# Shaping a nanobody against a MarR family regulator

The starting design was a 117-residue nanobody (VHH) set against a largely helical surface of a MarR family transcriptional regulator from Natronomonas, whose sequence here may be a single domain. All structures and binding outcomes described were computed, not measured.

Target: MSTDDPVELGVQLLARLEHAELSLPELIDRIETVSTHPETTRAILEEAERRGHISRDGETVKPVSGQFLSFESEVVTRGGEFECRRCGASISTGYFMKLEAGEHGPFGSSCIRKVTGRE

Starting nanobody: QVQLQESGGGLVQPGGSLRLSCAASGSISGLYYAGWYRQAPGKQREPVAISLFDSFTFYAEPVKGRFTISRDNAQNKVYLQMNSLKPEDTAVYYCWLGPGSFSDASWGQGTQVTVSS

The two are predicted to dock like this:
């Protein structure tokens, strides 16, 4: 069952980021992997801040202490024909994050690392 | 879709000020994202100032305290007040407006800012 709540999915994504800090453009880059609808993007940002998953430090945004994703147990790979949700590239292996609200993906291997901050 | 007209660029001495303006027209349902980017010769286009939803503002580190973004949502205009200009600020400045998604934002054609004695 996929989730019908993109706001909850986006908030859960932001709760798992590994970055020490992000600029607002970088944060929106991650949010838009969930939804490009501006009202949904606003709701994700505001709710994540309200829940304390991100905080503002001046004009940068810091993910607040995450339970980082375990790539061994919380990322699933699947073969197929996909478009990466971050960059739009055609990929034959899709990486999906297992969040409580649902699976989030597909991503290419470099894009899932960039989105989560695992680099 | 959205059409952008930039103005206010020009030649200015170091320490001087300029105010850039951007007028948006066309099918606009809202100004969710507004900002200014710049591109110096031989460099990549970079963000300068971004306003999200009127509640979040970003400034690039080299311009903090010197540049101010502002908006007039009723007139669909965005401004960049540029004070204490330095030669390093020489670039083409682009207005950037996103009434929809951040990635689908419209760009202006750019206005040249030259800071030189």
């Amino acid at each position: 069952m996929s989730t019908d709540d993109p706001v909850e999915l986006g908030v859960q994504l932001l709760a798992r980021l590994e970055h020490a800090e992000l600029s607002l453009p970088e944060l929106i880059d991650r949010i838009e992997t969930v939804s490009t609808h501006p009202e949904t993007t606003r709701a994700i940002l505001e709710e994540a801040e309200r829940r304390g998953h991100i905080s503002r430090d001046g004009e940068t945004v810091k993910p607040v202490s995450g339970q980082f994703l375990s790539f061994e147990s919380e990322v699933v790979t699947r073969g197929g024909e996909f478009e990466c949700r971050r960059c739009g590239a055609s990929i034959s292996t899709g990486y999906f994050m297992k969040l409580e609200a649902g699976e989030h993906g597909p991503f290419g291997s470099s894009c899932i690392r960039k989105v989560t901050g695992r680099e | 879709q959205v059409q952008l007209q930039e103005s206010g660029g020009g030649l200015v001495q170091p320490g001087g000020s300029l105010r850039l303006s951007c007028a948006a027209s066309g099918s606009i349902s809202g100004l969710y994202y507004a900002g200014w980017y710049r591109q110096a010769p031989g460099k990549q286009r970079e963000p300068v100032a971004i306003s999200l939803f009127d509640s979040f503002t970003f400034y690039a580190e080299p311009v903090k305290g010197r540049f101010t973004i502002s908006r007039d949502n009723a007139q669909n205009k965005v401004y960049l007040q540029m004070n204490s200009l330095k030669p390093e600020d020489t670039a083409v400045y682009y207005c950037w407006l996103g009434p929809g998604s951040f990635s689908d934002a419209s760009w202006g054609q750019g206005t040249q800012v030259t800071v030189s004695s």

Residues are numbered sequentially along each chain, not by an antibody scheme. CDR2 supplied most of the interface: Ile50, Leu52, Phe53, Phe56 and Phe58 covered a mostly hydrophobic patch around target Leu24, Pro25, Ile28 and Leu45, and the Ser55 backbone hydrogen-bonded to target Arg56. Binder Tyr59 and framework Lys64 met target Glu59, the lysine through a salt bridge. Tyr32 in CDR1 and Phe102 in CDR3 completed the footprint.

Each variant was built on the baseline, the best design up to that point, and compared with it. All mutations were in the binder.

## 1. Binder positions 59 and 102

With p.Tyr59Asp/p.Phe102Glu, computed binding went down, and no reliable pose emerged. Tyr59 had rested against target Glu59, while Phe102 had covered target Pro25 and Ile28 and made a backbone hydrogen bond to target Glu32. Both mutations brought negative charge toward target glutamates, so repulsion was a plausible cause.

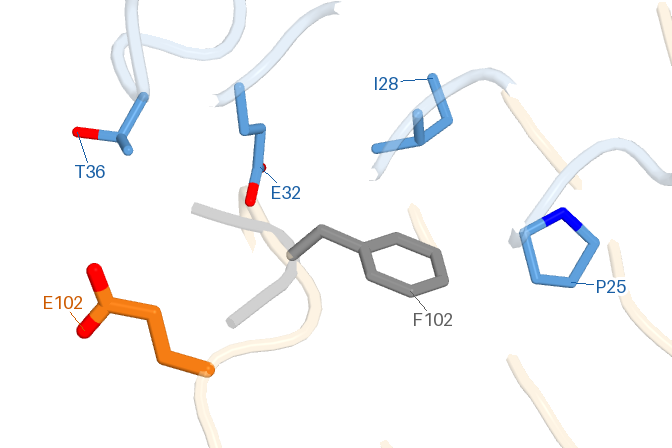
p.Phe102Glu laid onto the baseline pose near target Pro25, Ile28 and Glu32, with the old side chain gray, the new one orange and target residues blue. Throughout, dashed lines are the polar contacts of just the one model drawn; the discussion ignores those that don't recur across predictions.

## 2. Binder positions 56, 58 and 101

The variant p.Phe56Asn/p.Phe58Leu/p.Ser101Asn ranked lower and could not be placed with confidence. Phe56 had packed against target Leu24, Leu45 and Arg56, and Phe58 against target Ser23, Leu24 and Pro25; Ser101 had only grazed the target. Removing both rings may have left target Leu24 poorly covered.

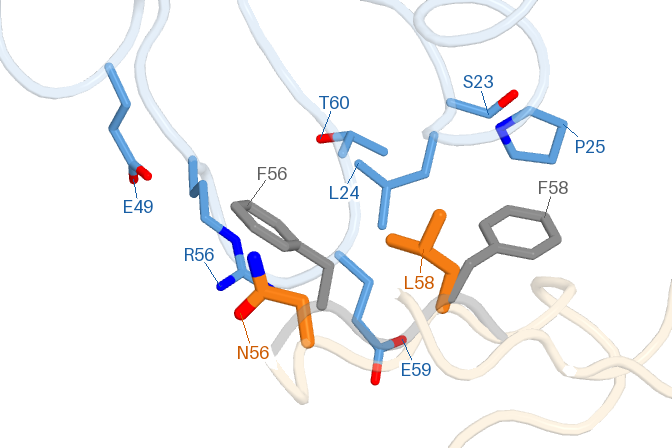
p.Phe56Asn and p.Phe58Leu laid onto the baseline pose near target Ser23, Leu24, Pro25 and Arg56.

## 3. Binder position 56

On its own, p.Phe56Leu left computed binding about the same and was not kept. Leucine still met target Leu24 and Arg56 but no longer reached target Leu45. Binder Ile50, Ser55 and Phe58 also lost contacts. A smaller hydrophobic side chain apparently sufficed here.

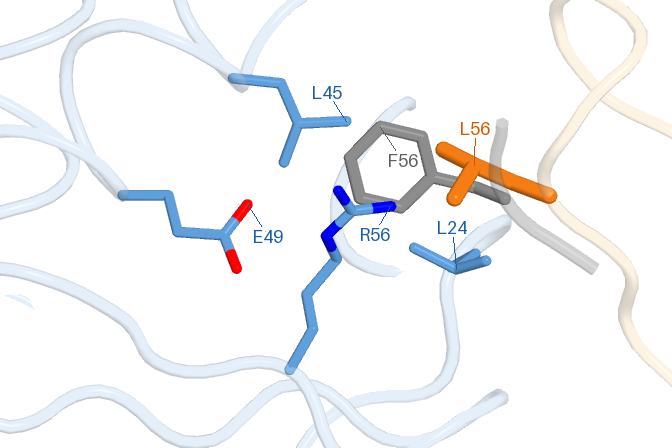
p.Phe56Leu with target Leu24, Leu45, Glu49 and Arg56.

## 4. Binder positions 32 and 100

Computed binding fell with p.Tyr32Asn/p.Gly100Arg, and the pose became uncertain. Tyr32 had lain against target Pro38 and Glu39, while Gly100 had just brushed target Thr36 and Pro38. Losing the ring against the proline could have been responsible, as could crowding from arginine in place of glycine.

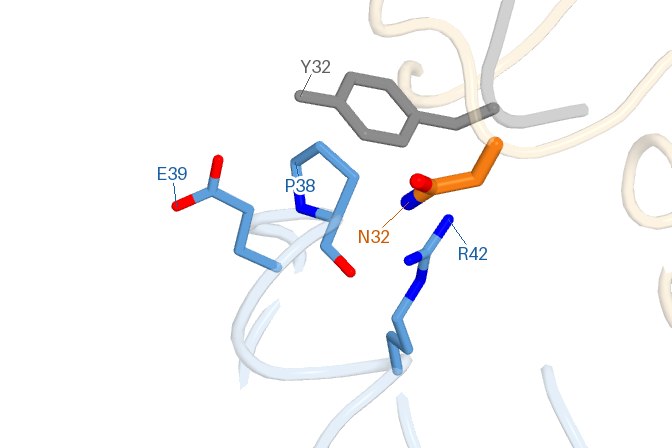
p.Tyr32Asn laid onto the baseline pose near target Pro38, Glu39 and Arg42.

## 5. Binder positions 58 and 101

The pair p.Phe58Tyr/p.Ser101Leu ranked lower, with no dependable pose. Tyrosine added a hydroxyl to the ring beside target Ser23, Leu24 and Pro25, and leucine added bulk where serine had skimmed target Glu32 and Thr36. Either might have fitted poorly.

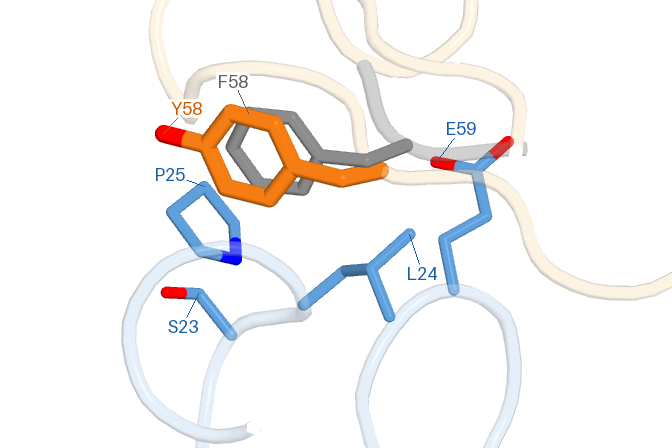
p.Phe58Tyr with target Ser23, Leu24, Pro25 and Glu59.

## 6. Binder position 53

The single mutation p.Phe53Ser sent computed binding down and left the complex without a trustworthy pose. Phe53 had packed against Thr41, Arg42 and Leu45 along a target helix. Serine was probably too small and polar to cover that surface.

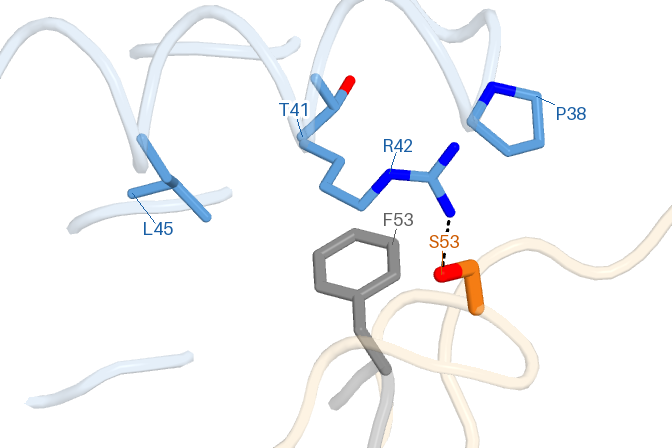
p.Phe53Ser with target Pro38, Thr41, Arg42 and Leu45.

## 7. Binder positions 33, 53 and 103

Combining p.Tyr33Asn/p.Phe53Arg/p.Ser103Glu gave a lower rank and no convincing pose. Tyr33 and Ser103 had made only glancing contact, both near target Glu32. Besides removing the Phe53 ring, the variant put arginine near target Arg42 and glutamate near target Glu32, two potentially repulsive pairings.

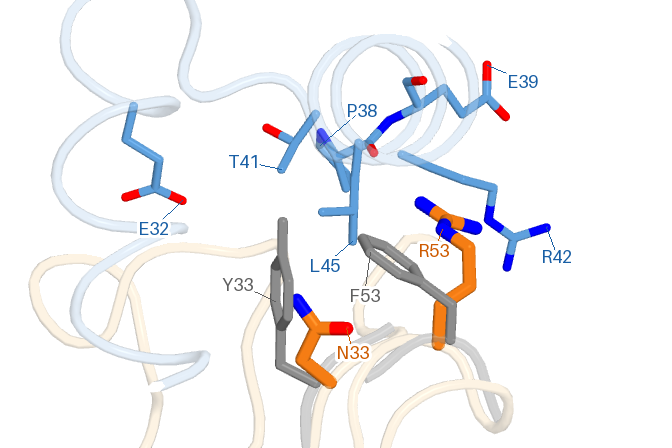
p.Tyr33Asn and p.Phe53Arg laid onto the baseline pose near target Glu32, Pro38, Thr41, Arg42 and Leu45.

## 8. Binder positions 53 and 56

For p.Phe53Met/p.Phe56Lys, computed binding dropped, and the binder's placement was unresolved. Both rings had touched target Leu45. Flexible methionine may have covered it less well, and lysine brought positive charge toward target Leu24 and Arg56.

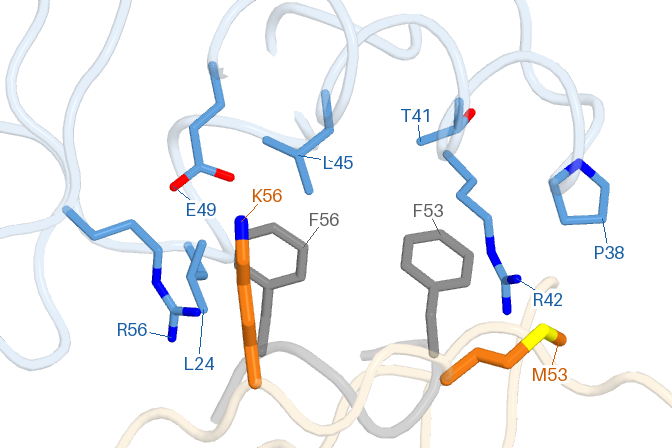
p.Phe53Met and p.Phe56Lys laid onto the baseline pose near target Leu24, Arg42, Leu45 and Arg56.

## 9. Binder positions 56 and 59

The variant p.Phe56Ser/p.Tyr59Gly ranked below the baseline, with no reliable pose. It removed the rings that had met target Leu24, Leu45, Arg56 and Glu59. Unlike the tolerated leucine at binder position 56, serine offered almost no nonpolar surface, though glycine could also have loosened the binder's backbone.

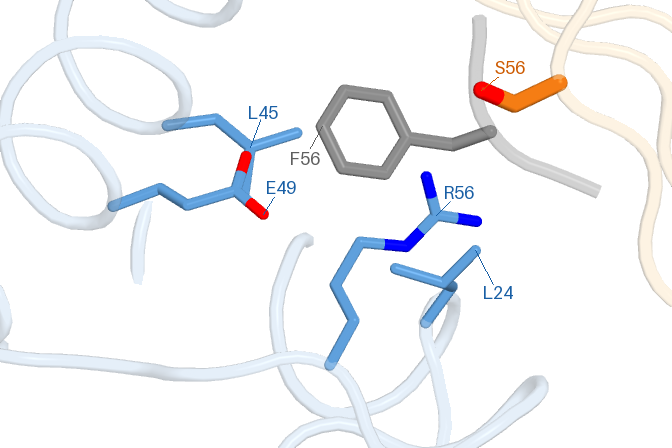
p.Phe56Ser laid onto the baseline pose near target Leu24, Leu45, Glu49 and Arg56.

## 10. Binder position 33

Computed binding went down with p.Tyr33Val alone, and the pose was uncertain. Tyr33 had only skimmed target Glu32, Pro38 and Thr41, so its contacts did not explain the result. Its ring may have supported the neighboring binder loops in a way that short, branched valine could not.

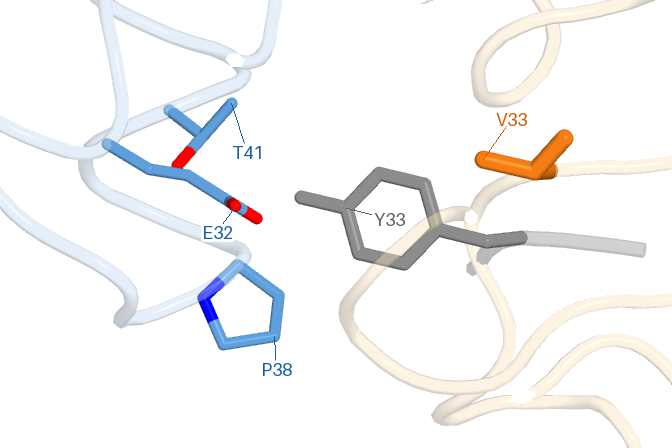
p.Tyr33Val with target Glu32, Pro38 and Thr41.

## 11. Binder positions 57 and 103

With p.Thr57Val/p.Ser103Arg, computed binding went up, and this variant became the baseline. Where Ser103 had grazed target Glu32, arginine packed against it, formed a salt bridge and added a backbone hydrogen bond. It also hydrogen-bonded to the backbones of target Arg85 and Arg86.

Val57 made no lasting contact, whereas threonine had brushed target Leu24 and Glu59, and binder Phe58 now met target Glu59. The long, positive arginine seemed the likelier contributor, but it was not tested alone.

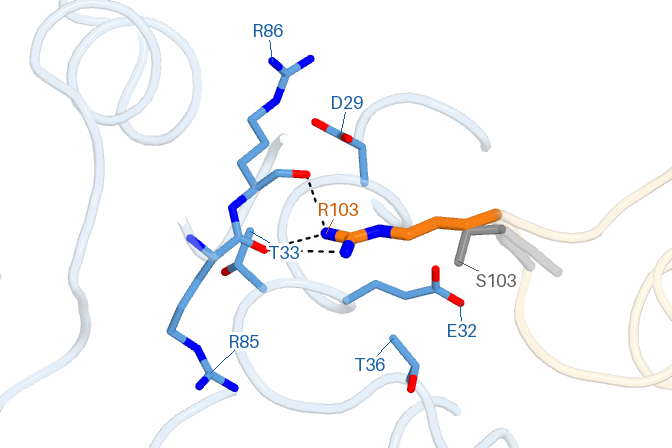
p.Ser103Arg with target Asp29, Glu32, Thr36, Arg85 and Arg86.

## 12. Binder positions 50, 55 and 103

The combination p.Ile50Thr/p.Ser55Thr/p.Arg103Lys ranked lower and yielded no dependable pose. Ile50 had packed against target Pro25, while Ser55 only skimmed target Arg42 and Arg56 in this baseline. Threonine at position 50 offered less nonpolar surface, and lysine lacked arginine's forked hydrogen-bonding group for bridging target Glu32 and the Arg85 loop. Either loss could have mattered.

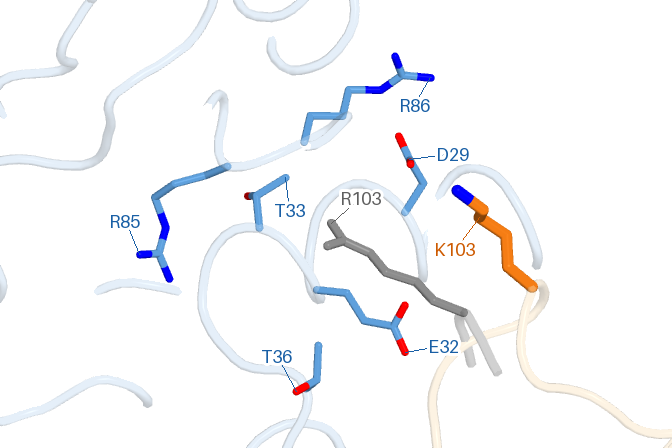
p.Arg103Lys with target Asp29, Glu32, Thr36, Arg85 and Arg86.

## 13. Binder positions 33 and 58

Computed binding rose with p.Tyr33His/p.Phe58Gln, and both mutations were carried forward. In the baseline, Phe58 had packed against target Glu59. Glutamine instead lay against target Ser23 and Leu24 and hydrogen-bonded to the backbones of target Leu24 and Glu59, suggesting that an amide suited this edge of the patch.

His33 only brushed target Ile28 and Glu32, where tyrosine had packed against Ile28, but unlike valine it kept a ring. Binder Phe53 also regained contact with target Leu45. Neither mutation could be credited separately.

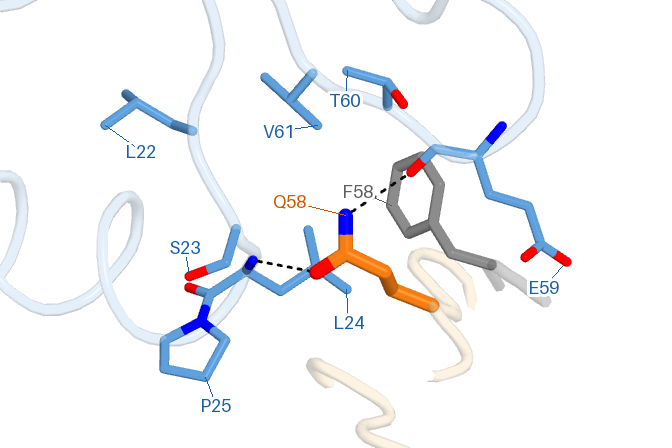
p.Phe58Gln with target Ser23, Leu24, Pro25 and Glu59.

## 14. Binder position 31

The mutation p.Leu31Ile ranked higher and joined the baseline. Neither side chain made sustained contact with the target, so the interface offered no explanation. Isoleucine's branching near the backbone may have influenced the shape of CDR1.

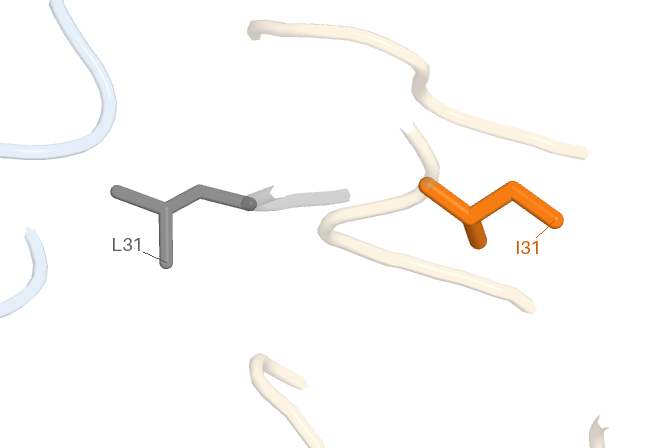
p.Leu31Ile, with the old binder laid onto the new pose and no target residue near enough to draw.

## 15. Binder position 102

Computed binding held roughly level with p.Phe102Ala, and the baseline stayed as it was. Alanine kept the contact with target Ile28 and the backbone hydrogen bond to target Glu32 but no longer reached target Pro25. Binder Arg103 lost its salt bridge to target Glu32. Both the ring and that bridge thus appeared dispensable here.

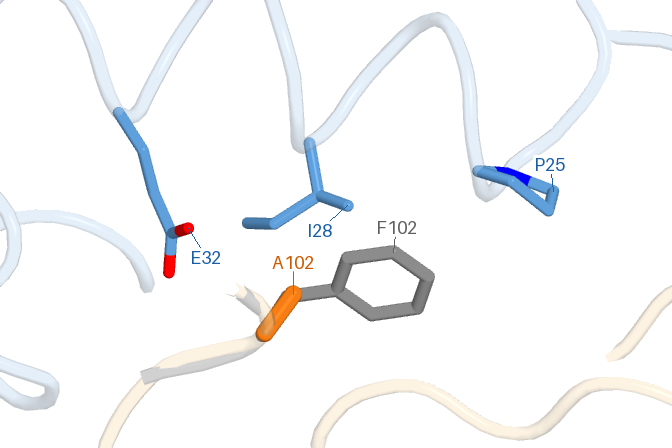
p.Phe102Ala with target Pro25, Ile28 and Glu32.

## 16. Binder positions 30, 99 and 102

Together, p.Gly30Ser/p.Pro99Ala/p.Phe102Ala raised computed binding and formed a new baseline. Ala102 behaved as before, and the Arg103 salt bridge was again lost. Binder positions 30 and 99 had no persistent target contact before or after. Since p.Phe102Ala alone had been neutral, the gain probably involved one or both of the other mutations, perhaps through loop conformation.

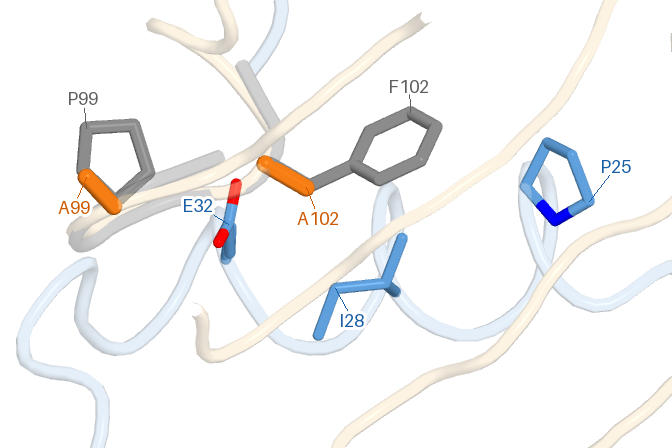
p.Pro99Ala and p.Phe102Ala with target Pro25, Ile28 and Glu32.

## 17. Binder positions 56, 59 and 103

The variant p.Phe56Tyr/p.Tyr59Leu/p.Arg103Lys ranked far lower and was not kept. Tyr56 retained the packing against target Leu24, Leu45 and Glu49, reached target Arg56 and hydrogen-bonded to Glu49. Leu59 met target Glu59, which Tyr59 no longer touched steadily, but binder Lys64 lost its salt bridge to that glutamate.

Lys103 kept the packing and its own backbone hydrogen bond with target Glu32. It lost arginine's hydrogen bonds to the backbones of target Glu32 and Arg85, along with the contact with target Thr36. The polar losses may have outweighed the new contacts, though no single mutation could be blamed.

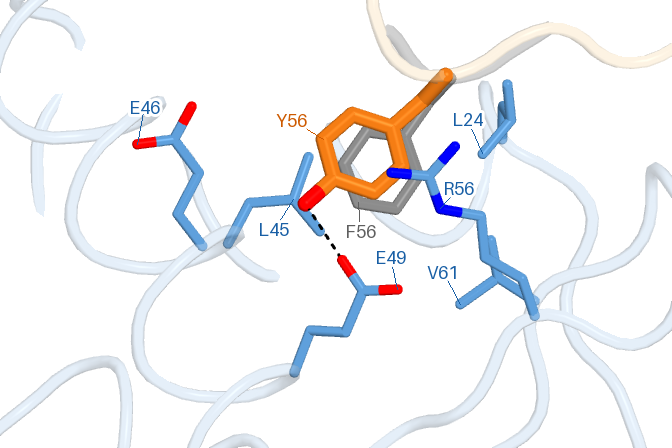
p.Phe56Tyr with target Leu24, Leu45, Glu49 and Arg56.

## The resulting design

The best design was variant 16, which ranked far higher than the start and had a confidently predicted interface. It carried p.Gly30Ser/p.Leu31Ile/p.Tyr33His/p.Thr57Val/p.Phe58Gln/p.Pro99Ala/p.Phe102Ala/p.Ser103Arg.

Final nanobody: QVQLQESGGGLVQPGGSLRLSCAASGSISSIYHAGWYRQAPGKQREPVAISLFDSFVQYAEPVKGRFTISRDNAQNKVYLQMNSLKPEDTAVYYCWLGAGSARDASWGQGTQVTVSS

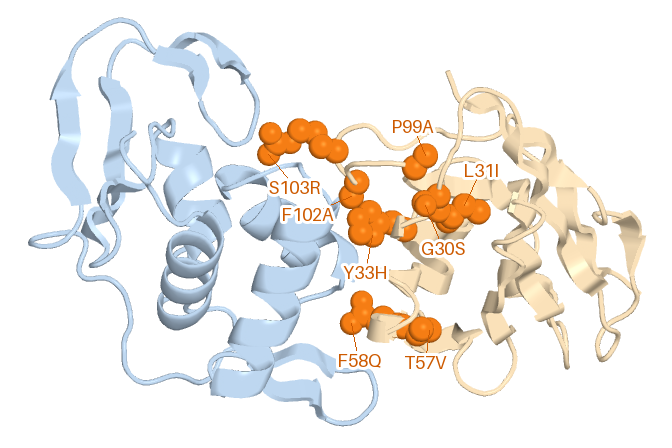
The whole final complex, with the target pale blue, the binder pale orange and side chains that differ from the start as orange spheres.

## What this target wants from a binder

The predictions favored a hydrophobic center, with binder Ile50, Leu52, Phe53 and Phe56 covering target Leu24, Pro25, Ile28 and Leu45. Phenylalanine was preferred at position 53, while position 56 tolerated leucine. At position 102, alanine was enough against target Ile28.

Around that center, the favored designs had polar side chains that reached the target's backbone: Gln58 to target Leu24 and Glu59, and Arg103 to target Glu32 and Arg85. They also kept the Lys64 salt bridge to target Glu59, the Ser55 backbone bond to target Arg56, Tyr32 against target Pro38 and a ring at position 33. Loop residues outside the interface mattered too, as Ile31 showed.

The predictions most clearly disfavored serine at binder position 53 and valine at 33. On weaker evidence, drawn only from combined mutations, they also argued against small polar or charged residues at 56, acidic side chains facing target Glu32 or Glu59, and lysine in place of Arg103.